# Side-chain substitutions in a minibinder against a Paenibacillus HEAT repeat protein

The site on this HEAT repeat-containing protein from Paenibacillus poses a problem of mixed chemistry. Its helices and loops present many glutamates alongside arginines, lysines and aromatic rings, all competing with water for any partner. The binder is a 71-residue minibinder. All structures and binding effects described here are computed, and none is measured.

Target sequence: MNNYFKNLTSEINSFKNWEDKLTDKSKEWETEYLHWDRIYLAVNKVLRYVPLNEWEIVDDELLLYALARDNEVENVLQLLIEYPEALKRLAYRAFSYEDYEARWQVAFGLGEIENKCDEVQELLTKFLQDENEYVRRRATFAIEKG

Starting binder sequence: GEERPPLTEAEVYRALVRRLDREVGPAVPDERIITEYVRRLIAENPERLADPWAQVRELDLDAFRAFAARQ

Predicted structure:
């Protein structure tokens, strides 16, 4: 694992340790974590400094986890939109990712990139087949933006 | 004590848009109705940016539905 991804892992583990101490999870519970800024910085650094050919499967899953937990504010999503090749890579992983919160955000993000090549359209068509209604709805809107 | 960094207006915008989209999105024919409402809400209530999660939790879905019906 690249050192930037080791740091992202450390920040996500801090979030998970904080989550383990929660006694009650209200709606939008993730927003109560005080150090999202550290997670966002760590995500920005992996996207900026680590070439995609050095990413491992565990790195893909780490980013999809951060994306899923950032479902209220969508800052991780906004970073990914600026890295279309990373976003497309994560889309292929997302089809088998358990948390629909990551899957709909990937579909949304594919609709936001400016160059909707055939690969992007094919990925969005696959998200139309998702088991989750919200993922399908975000995929529909993403296609209509094209 | 400990405190969260303040949210930017863009972050508040996205949180409000997403909350409406999840709650009432299937009934809305055009996503732009949601985004226009949220832009208006933020512009008319700039002081609420100081406590954005209260703004999200207190979002008045009936007021939105009335707005949407007029579009």
């Amino acid at each position: 694992m690249n050192n930037y991804f080791k740091n992202l892992t450390s920040e996500i583990n801090s979030f998970k340790n904080w989550e383990d101490k929660l006694t009650d999870k209200s709606k939008e519970w993730e927003t109560e974590y005080l150090h999202w800024d550290r997670i966002y910085l760590a995500v920005n650094k992996v996207l900026r400094y680590v070439p995609l050919n050095e990413w491992e499967i565990v790195d893909d899953e780490l980013l999809l986890y951060a994306l899923a937990r950032d479902n209220e504010v969508e800052n991780v999503l906004q970073l990914l939109i600026e890295y279309p090749e990373a976003l497309k890579r994560l889309a292929y992983r997302a089809f088998s990712y358990e948390d629909y919160e990551a899957r709909w955000q990937v579909a949304f993000g594919l609709g936001e990139i400016e160059n909707k090549c055939d690969e992007v359209q094919e990925l969005l068509t696959k998200f139309l087949q998702d088991e989750n209604e919200y993922v399908r709805r975000r995929a529909t809107f993403a296609i209509e933006k094209g | 004590g400990e405190e969260r960094p303040p949210l930017t207006e863009a972050e508040v915008y996205r949180a409000l848009v997403r909350r409406l989209d999840r709650e009432v999105g299937p009934a809305v024919p055009d996503e732009r109705i949601i985004t226009e409402y949220v832009r208006r809400l933020i512009a008319e209530n700039p002081e609420r940016l100081a406590d954005p999660w209260a703004q999200v939790r207190e979002l008045d879905l009936d007021a939105f539905r009335a707005f949407a019906a007029r579009q």

Each step modifies the working design, meaning the best so far, and is compared with it. Substitutions are always in the binder.

## 1. Positions 15 and 22

When alanine 15 to glutamate is combined with arginine 22 to isoleucine, predicted binding gets much worse. No reliable pose emerges, and the starting design is kept. Originally, Ala15 grazes target Glu72 and Arg22 forms a salt bridge with target Glu101. Adding an acid near one glutamate and withdrawing a cation from another could both be costly, but the effects cannot be separated.

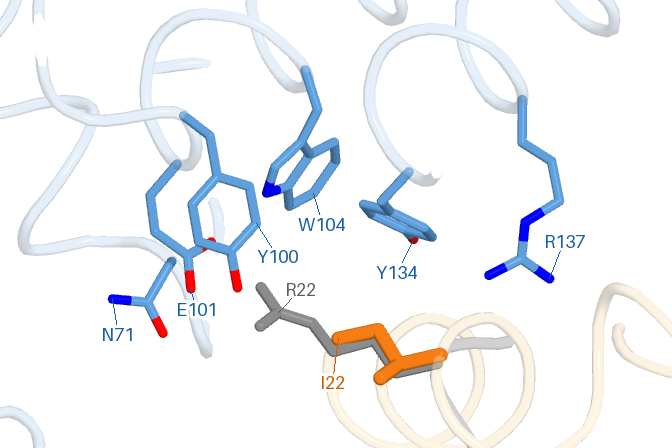
Arginine 22 to isoleucine, laid onto the earlier pose near target Glu101 and Trp104, with the old side chain gray, the new one orange and target residues blue. These views use one predicted model apiece and draw its polar contacts as dashes; the description keeps to bonds found in a majority of the models.

## 2. Position 31

The glutamate 31 to isoleucine variant is expected to bind less well and is set aside. In the binder's second helix, a salt bridge to target Arg138 gives way to packing against target Phe141. Binder Arg18 also switches from target Glu74 to Glu101. Nonpolar contact apparently does not repay the lost charge pair.

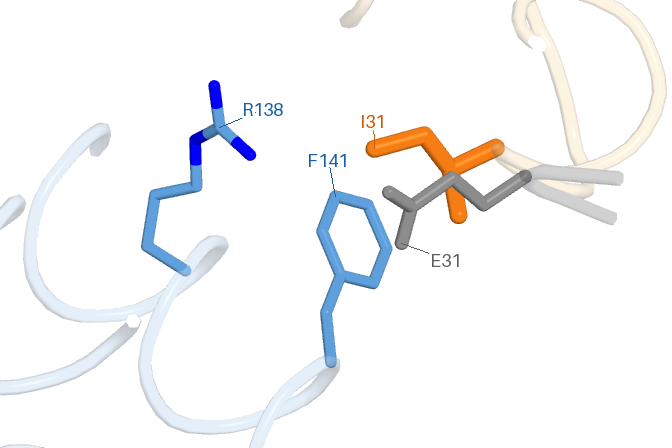
Glutamate 31 to isoleucine, with target Arg138 and Phe141.

## 3. Position 2

Carrying glutamate 2 to glutamine, the binder matches the working design in predicted binding. Packing against target Leu34 dwindles to a glancing touch, suggesting that this N-terminal loop contact matters little. Glu2 stays.

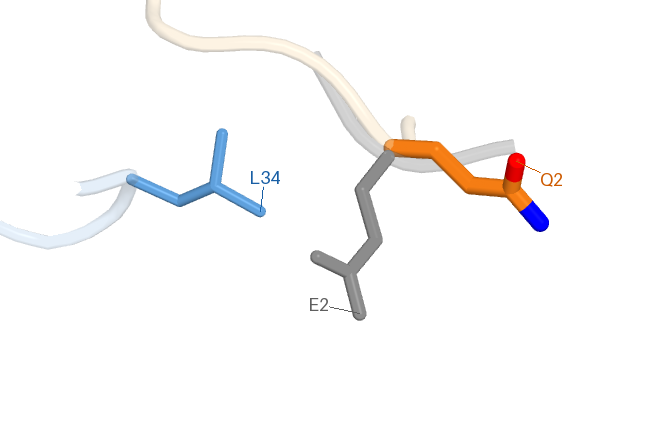
Glutamate 2 to glutamine, with target Leu34.

## 4. Position 17

With valine 17 to phenylalanine, predicted binding improves, and the variant becomes the working design. Val17, in the first helix, has no persistent target contact, and the ring only brushes target Arg138. Binder Arg22 gains a hydrogen bond to target Tyr100 and binder Trp53 packs against target Glu28, while binder Glu2 and Glu23 lose contacts. The benefit may be indirect, through how the helix sits.

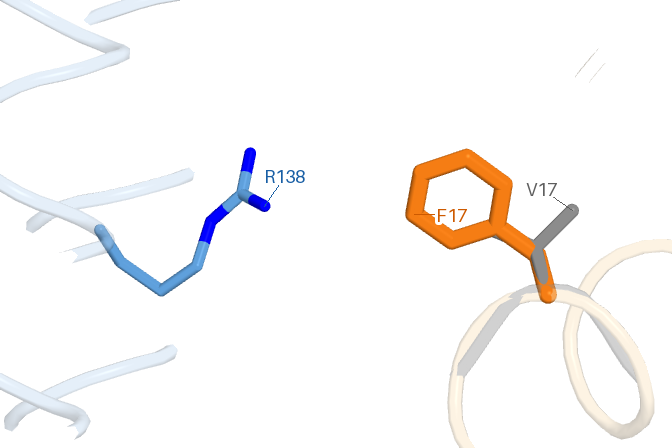
Valine 17 to phenylalanine, with target Arg138.

## 5. Positions 14 and 21

The variant pairing arginine 14 to alanine with aspartate 21 to leucine is predicted to bind far worse. It has no dependable pose and is dropped. Binder Arg14 normally hydrogen-bonds to target Asn75 and the Val73 backbone, while binder Asp21 hydrogen-bonds to target Tyr134 and pairs with Arg137 and Arg138. Nonpolar side chains can reproduce neither network, though either loss might dominate.

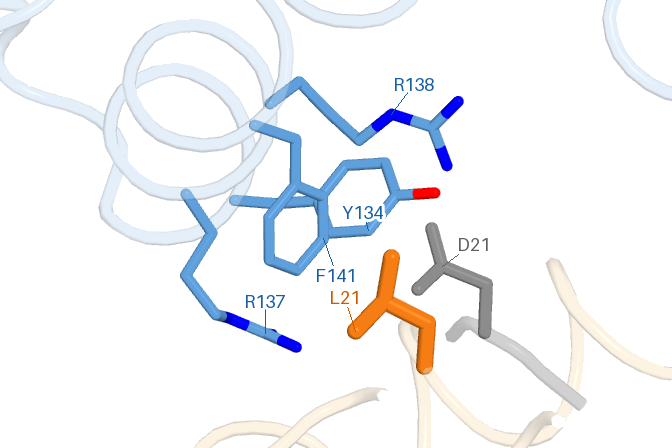
Aspartate 21 to leucine, with target Tyr134, Arg137, Arg138 and Phe141.

## 6. Positions 24 and 29

A binder carrying valine 24 to alanine and proline 29 to lysine outperforms the working design in predicted binding, and both substitutions are carried forward. Neither original residue holds a lasting target contact, and of the new ones only Lys29, in a loop, skims target Phe141. Binder Glu23 regains its salt bridge to target Lys27, and binder Arg57 packs against target Glu28. The direct contacts do not explain the gain.

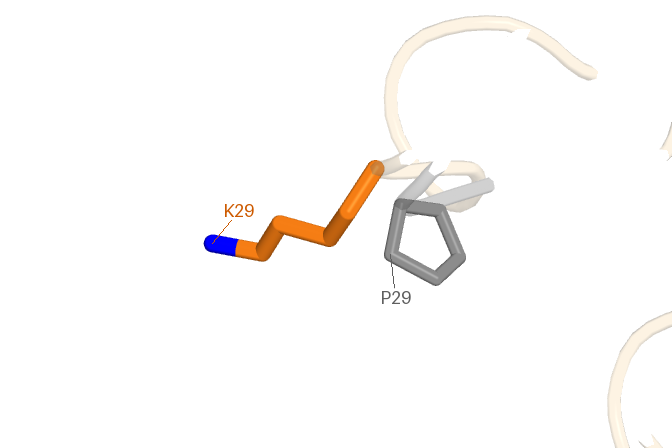
Proline 29 to lysine, with no target residue close enough to draw.

## 7. Position 31

For glutamate 31 to alanine, predicted binding falls sharply, so the glutamate stays. Binder Glu31 now forms salt bridges with target Arg138 and Lys145, and alanine preserves only its packing against target Phe141. Binder Arg18 also leaves target Glu74 and Tyr134 for Asn71. The carboxylate may therefore help position the wider interface.

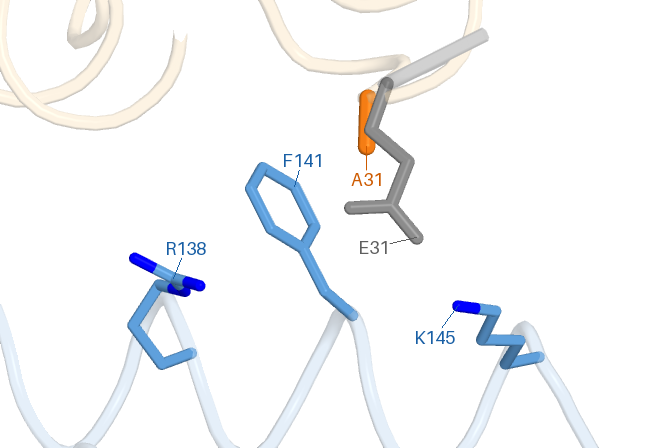
Glutamate 31 to alanine, with target Arg138, Phe141 and Lys145.

## 8. Position 14

The arginine 14 to lysine variant is expected to bind much more weakly and is discarded. Lysine keeps the charge and the hydrogen bonds to target Val73 and Asn75, but no longer packs against target Gln78. Binder Arg22 also loses its bond to the target Asn71 backbone. These changes look modest for such a drop, which may reflect a need for arginine's longer reach and flat guanidinium group.

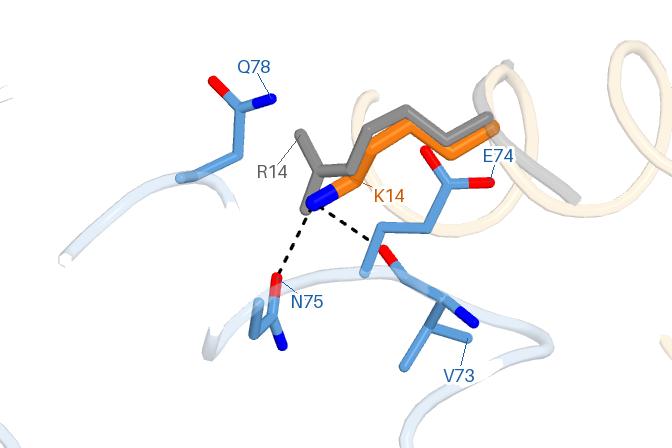
Arginine 14 to lysine, with target Val73, Glu74, Asn75 and Gln78.

## 9. Position 3

Carrying glutamate 3 to aspartate, the binder is predicted to perform about as well as the working design, which is retained. Either acid lies at the fringe of target Leu34, so shortening this loop side chain has little to disturb.

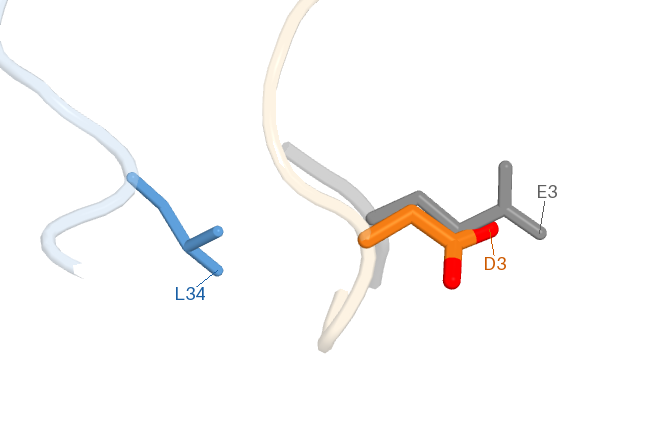
Glutamate 3 to aspartate, with target Leu34.

## 10. Position 31

With glutamate 31 to serine, predicted binding becomes far worse, and the substitution is not kept. Contact with target Phe141 survives, but the salt bridges to target Arg138 and Lys145 vanish, and binder Arg18 again leaves target Glu74 and Tyr134. A short, neutral hydroxyl seems unable to replace a carboxylate here.

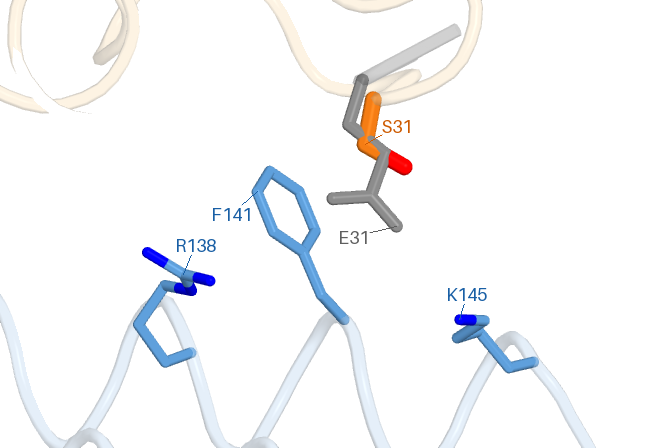
Glutamate 31 to serine, with target Arg138, Phe141 and Lys145.

## 11. Position 17

The phenylalanine 17 to leucine variant is predicted to bind worse, so Phe17 remains. The light touch on target Arg138 disappears, as do hydrogen bonds from binder Arg18 to target Tyr134 and from binder Arg22 to target Asn71. Since valine also fares worse, the ring's size or shape may matter beyond hydrophobicity.

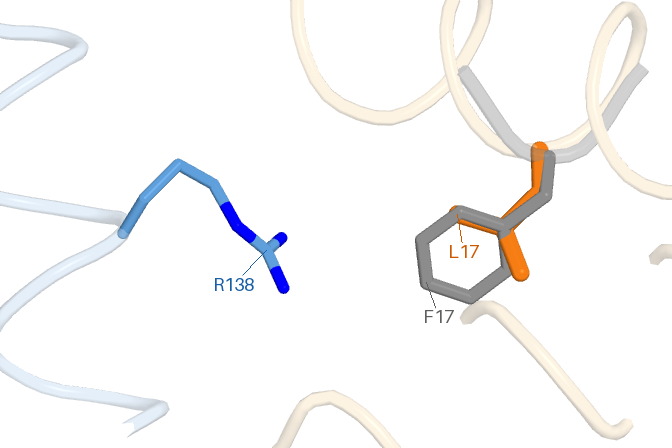
Phenylalanine 17 to leucine, with target Arg138.

## 12. Positions 4, 18, 22 and 29

A binder carrying arginine 4 to lysine, arginine 18 to alanine, arginine 22 to phenylalanine and lysine 29 to arginine falls far below the working design in predicted binding. It yields no credible pose and is abandoned. Beforehand, binder Arg4 hydrogen-bonds to target Thr31, while binder Arg18 and Arg22 pair with target Glu74 and Glu101, respectively. Removing those salt bridges is a plausible cause, but no single substitution can be blamed.

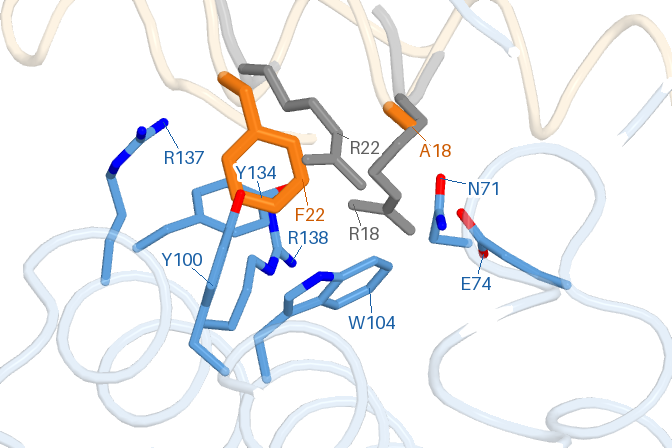
Arginine 18 to alanine and arginine 22 to phenylalanine, laid onto the earlier pose near target Glu74, Trp104 and Tyr134.

## 13. Positions 21 and 28

When aspartate 21 to asparagine accompanies valine 28 to arginine, predicted binding drops steeply, and neither is adopted. Binder Asn21 hydrogen-bonds to target Tyr134 and Arg137 but cannot keep the salt bridges to Arg137 and Arg138. Binder Arg28 loses valine's faint contact with target Phe141. Both substitutions make the binder more positive near a basic patch, which may explain their joint cost.

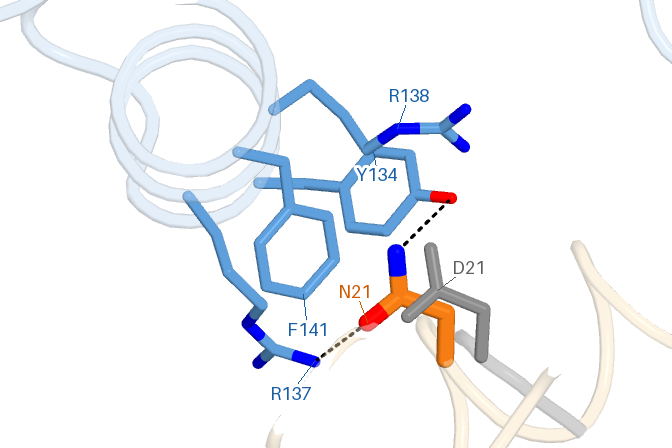
Aspartate 21 to asparagine, with target Tyr134, Arg137, Arg138 and Phe141.

## 14. Positions 11 and 31

The variant with glutamate 11 to glutamine and glutamate 31 to asparagine is expected to bind far less well and is set aside. Binder Gln11 retains the hydrogen bond to target Asn75, although binder Arg14 loses its own. Binder Asn31 forfeits the salt bridges to target Arg138 and Lys145. Earlier steps make position 31 the likelier cause, without clearing position 11.

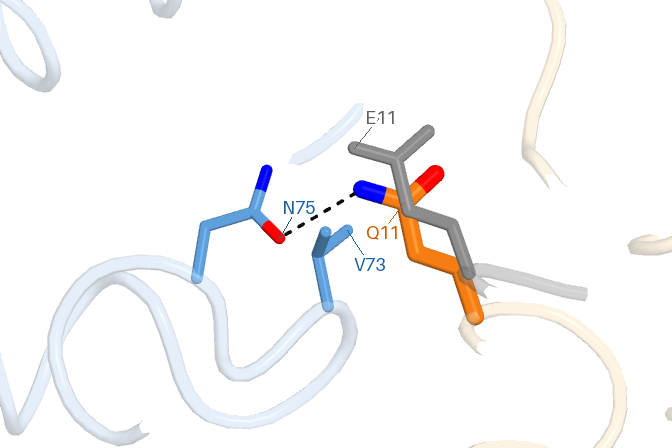
Glutamate 11 to glutamine, with target Val73 and Asn75.

## 15. Positions 18, 55, 57 and 66

Carrying arginine 18 to asparagine, glutamine 55 to phenylalanine, arginine 57 to glutamate and alanine 66 to glutamate, the binder surpasses the working design in predicted binding and replaces it. Binder Arg18 pairs with target Glu74 but lies close to the like-charged target Arg138. Asn18 hydrogen-bonds to both, and to the target Glu72 backbone, as an amide that both donates and accepts can.

Binder Glu57 gives up a salt bridge with target Glu28 and sits near target Glu32, a seemingly unfavorable exchange. Positions 55 and 66 stay clear of the target. Relief of repulsion at position 18 is an attractive explanation, but the gain belongs to the whole set.

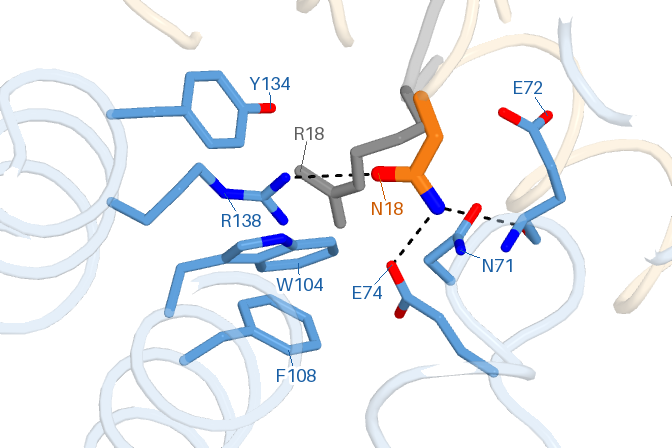
Arginine 18 to asparagine, with target residues including Glu72, Glu74 and Arg138.

## 16. Position 22

For arginine 22 to aspartate, predicted binding gets much worse. No trustworthy pose is found, and the arginine stays. Binder Arg22 now hydrogen-bonds to target Asn71 and forms salt bridges with target Glu72 and Glu101. A carboxylate there would presumably turn attraction into repulsion.

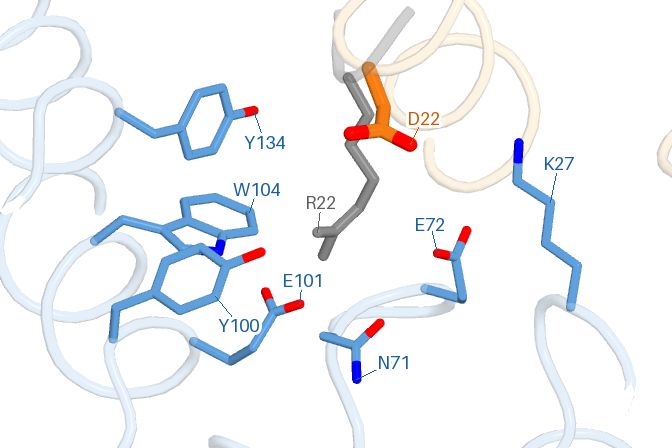
Arginine 22 to aspartate, with target residues including Asn71, Glu72 and Glu101.

## 17. Position 22

The arginine 22 to lysine variant is predicted to bind about equally well, leaving Arg22 in place. Lysine gives up target Asn71 and Glu72, but keeps the salt bridge to target Glu101 and packs against Trp104 and Tyr134. Positive charge appears to be the main requirement here.

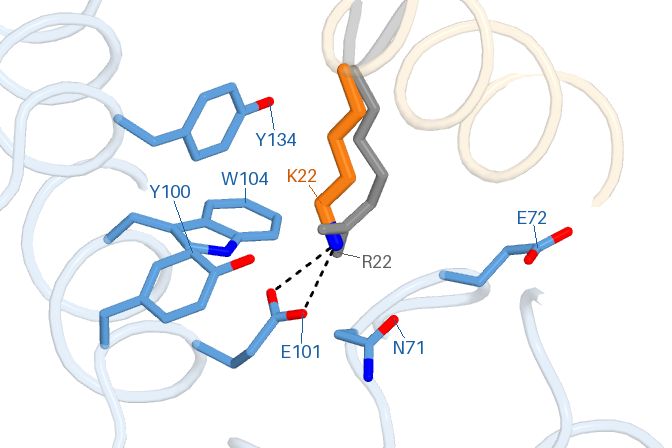
Arginine 22 to lysine, with target residues including Glu101, Trp104 and Tyr134.

## 18. Position 5

A binder carrying proline 5 to methionine is level with the working design in predicted binding, so the proline is retained. Its marginal contact with target Leu34 disappears with methionine, again suggesting that this edge of the interface contributes little.

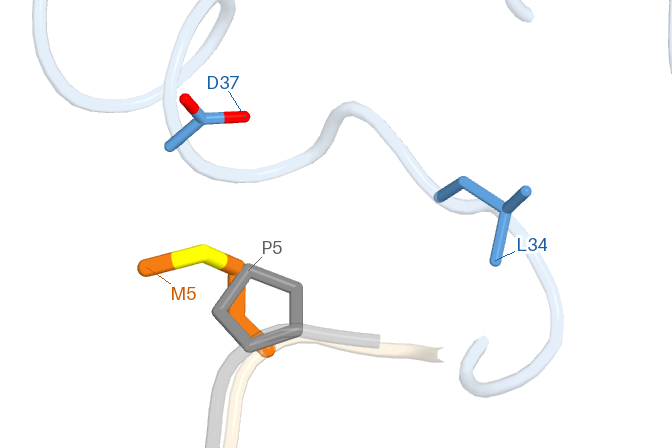
Proline 5 to methionine, with target Leu34 and Asp37.

## The resulting design and the target's preferences

The best design overall comes from step 15 and includes the substitutions of steps 4 and 6. It is predicted to bind far better than the starting design, with a confidently modelled interface.

Final binder sequence: GEERPPLTEAEVYRALFNRLDREAGPAVKDERIITEYVRRLIAENPERLADPWAFVEELDLDAFREFAARQ

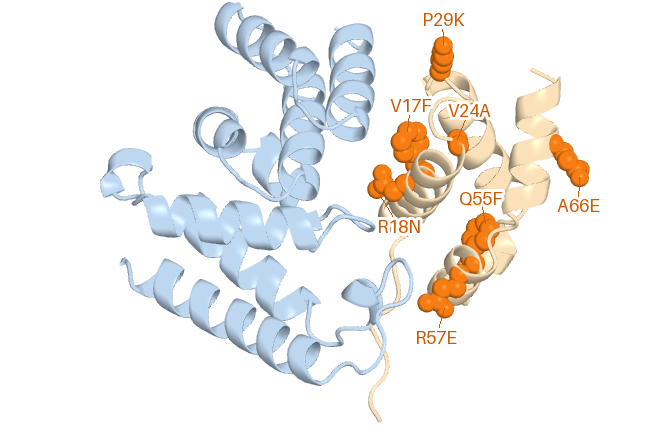
The final complex, with the target pale blue, the binder pale orange and side chains that differ from the start as orange spheres.

The predictions favor a binder whose first helix and the start of its second match the target's charges patch by patch. Binder position 14 prefers arginine to lysine against target Val73, Asn75 and Gln78, whereas position 22 accepts either cation opposite target Glu101. Glutamate is favored at binder position 31, near target Arg138, Phe141 and Lys145. Aspartate at binder position 21 suits target Arg137 and Arg138, and asparagine at 18 suits the space between opposite charges, although both were changed only in combination. Phenylalanine is favored at binder position 17, despite little direct contact.

The models argue against an acid at binder position 22, a neutral residue at 31, a smaller aliphatic side chain at 17 and, more tentatively, added positive charge near the target's basic patch. The substitutions tried at binder positions 2, 3 and 5 make little predicted difference.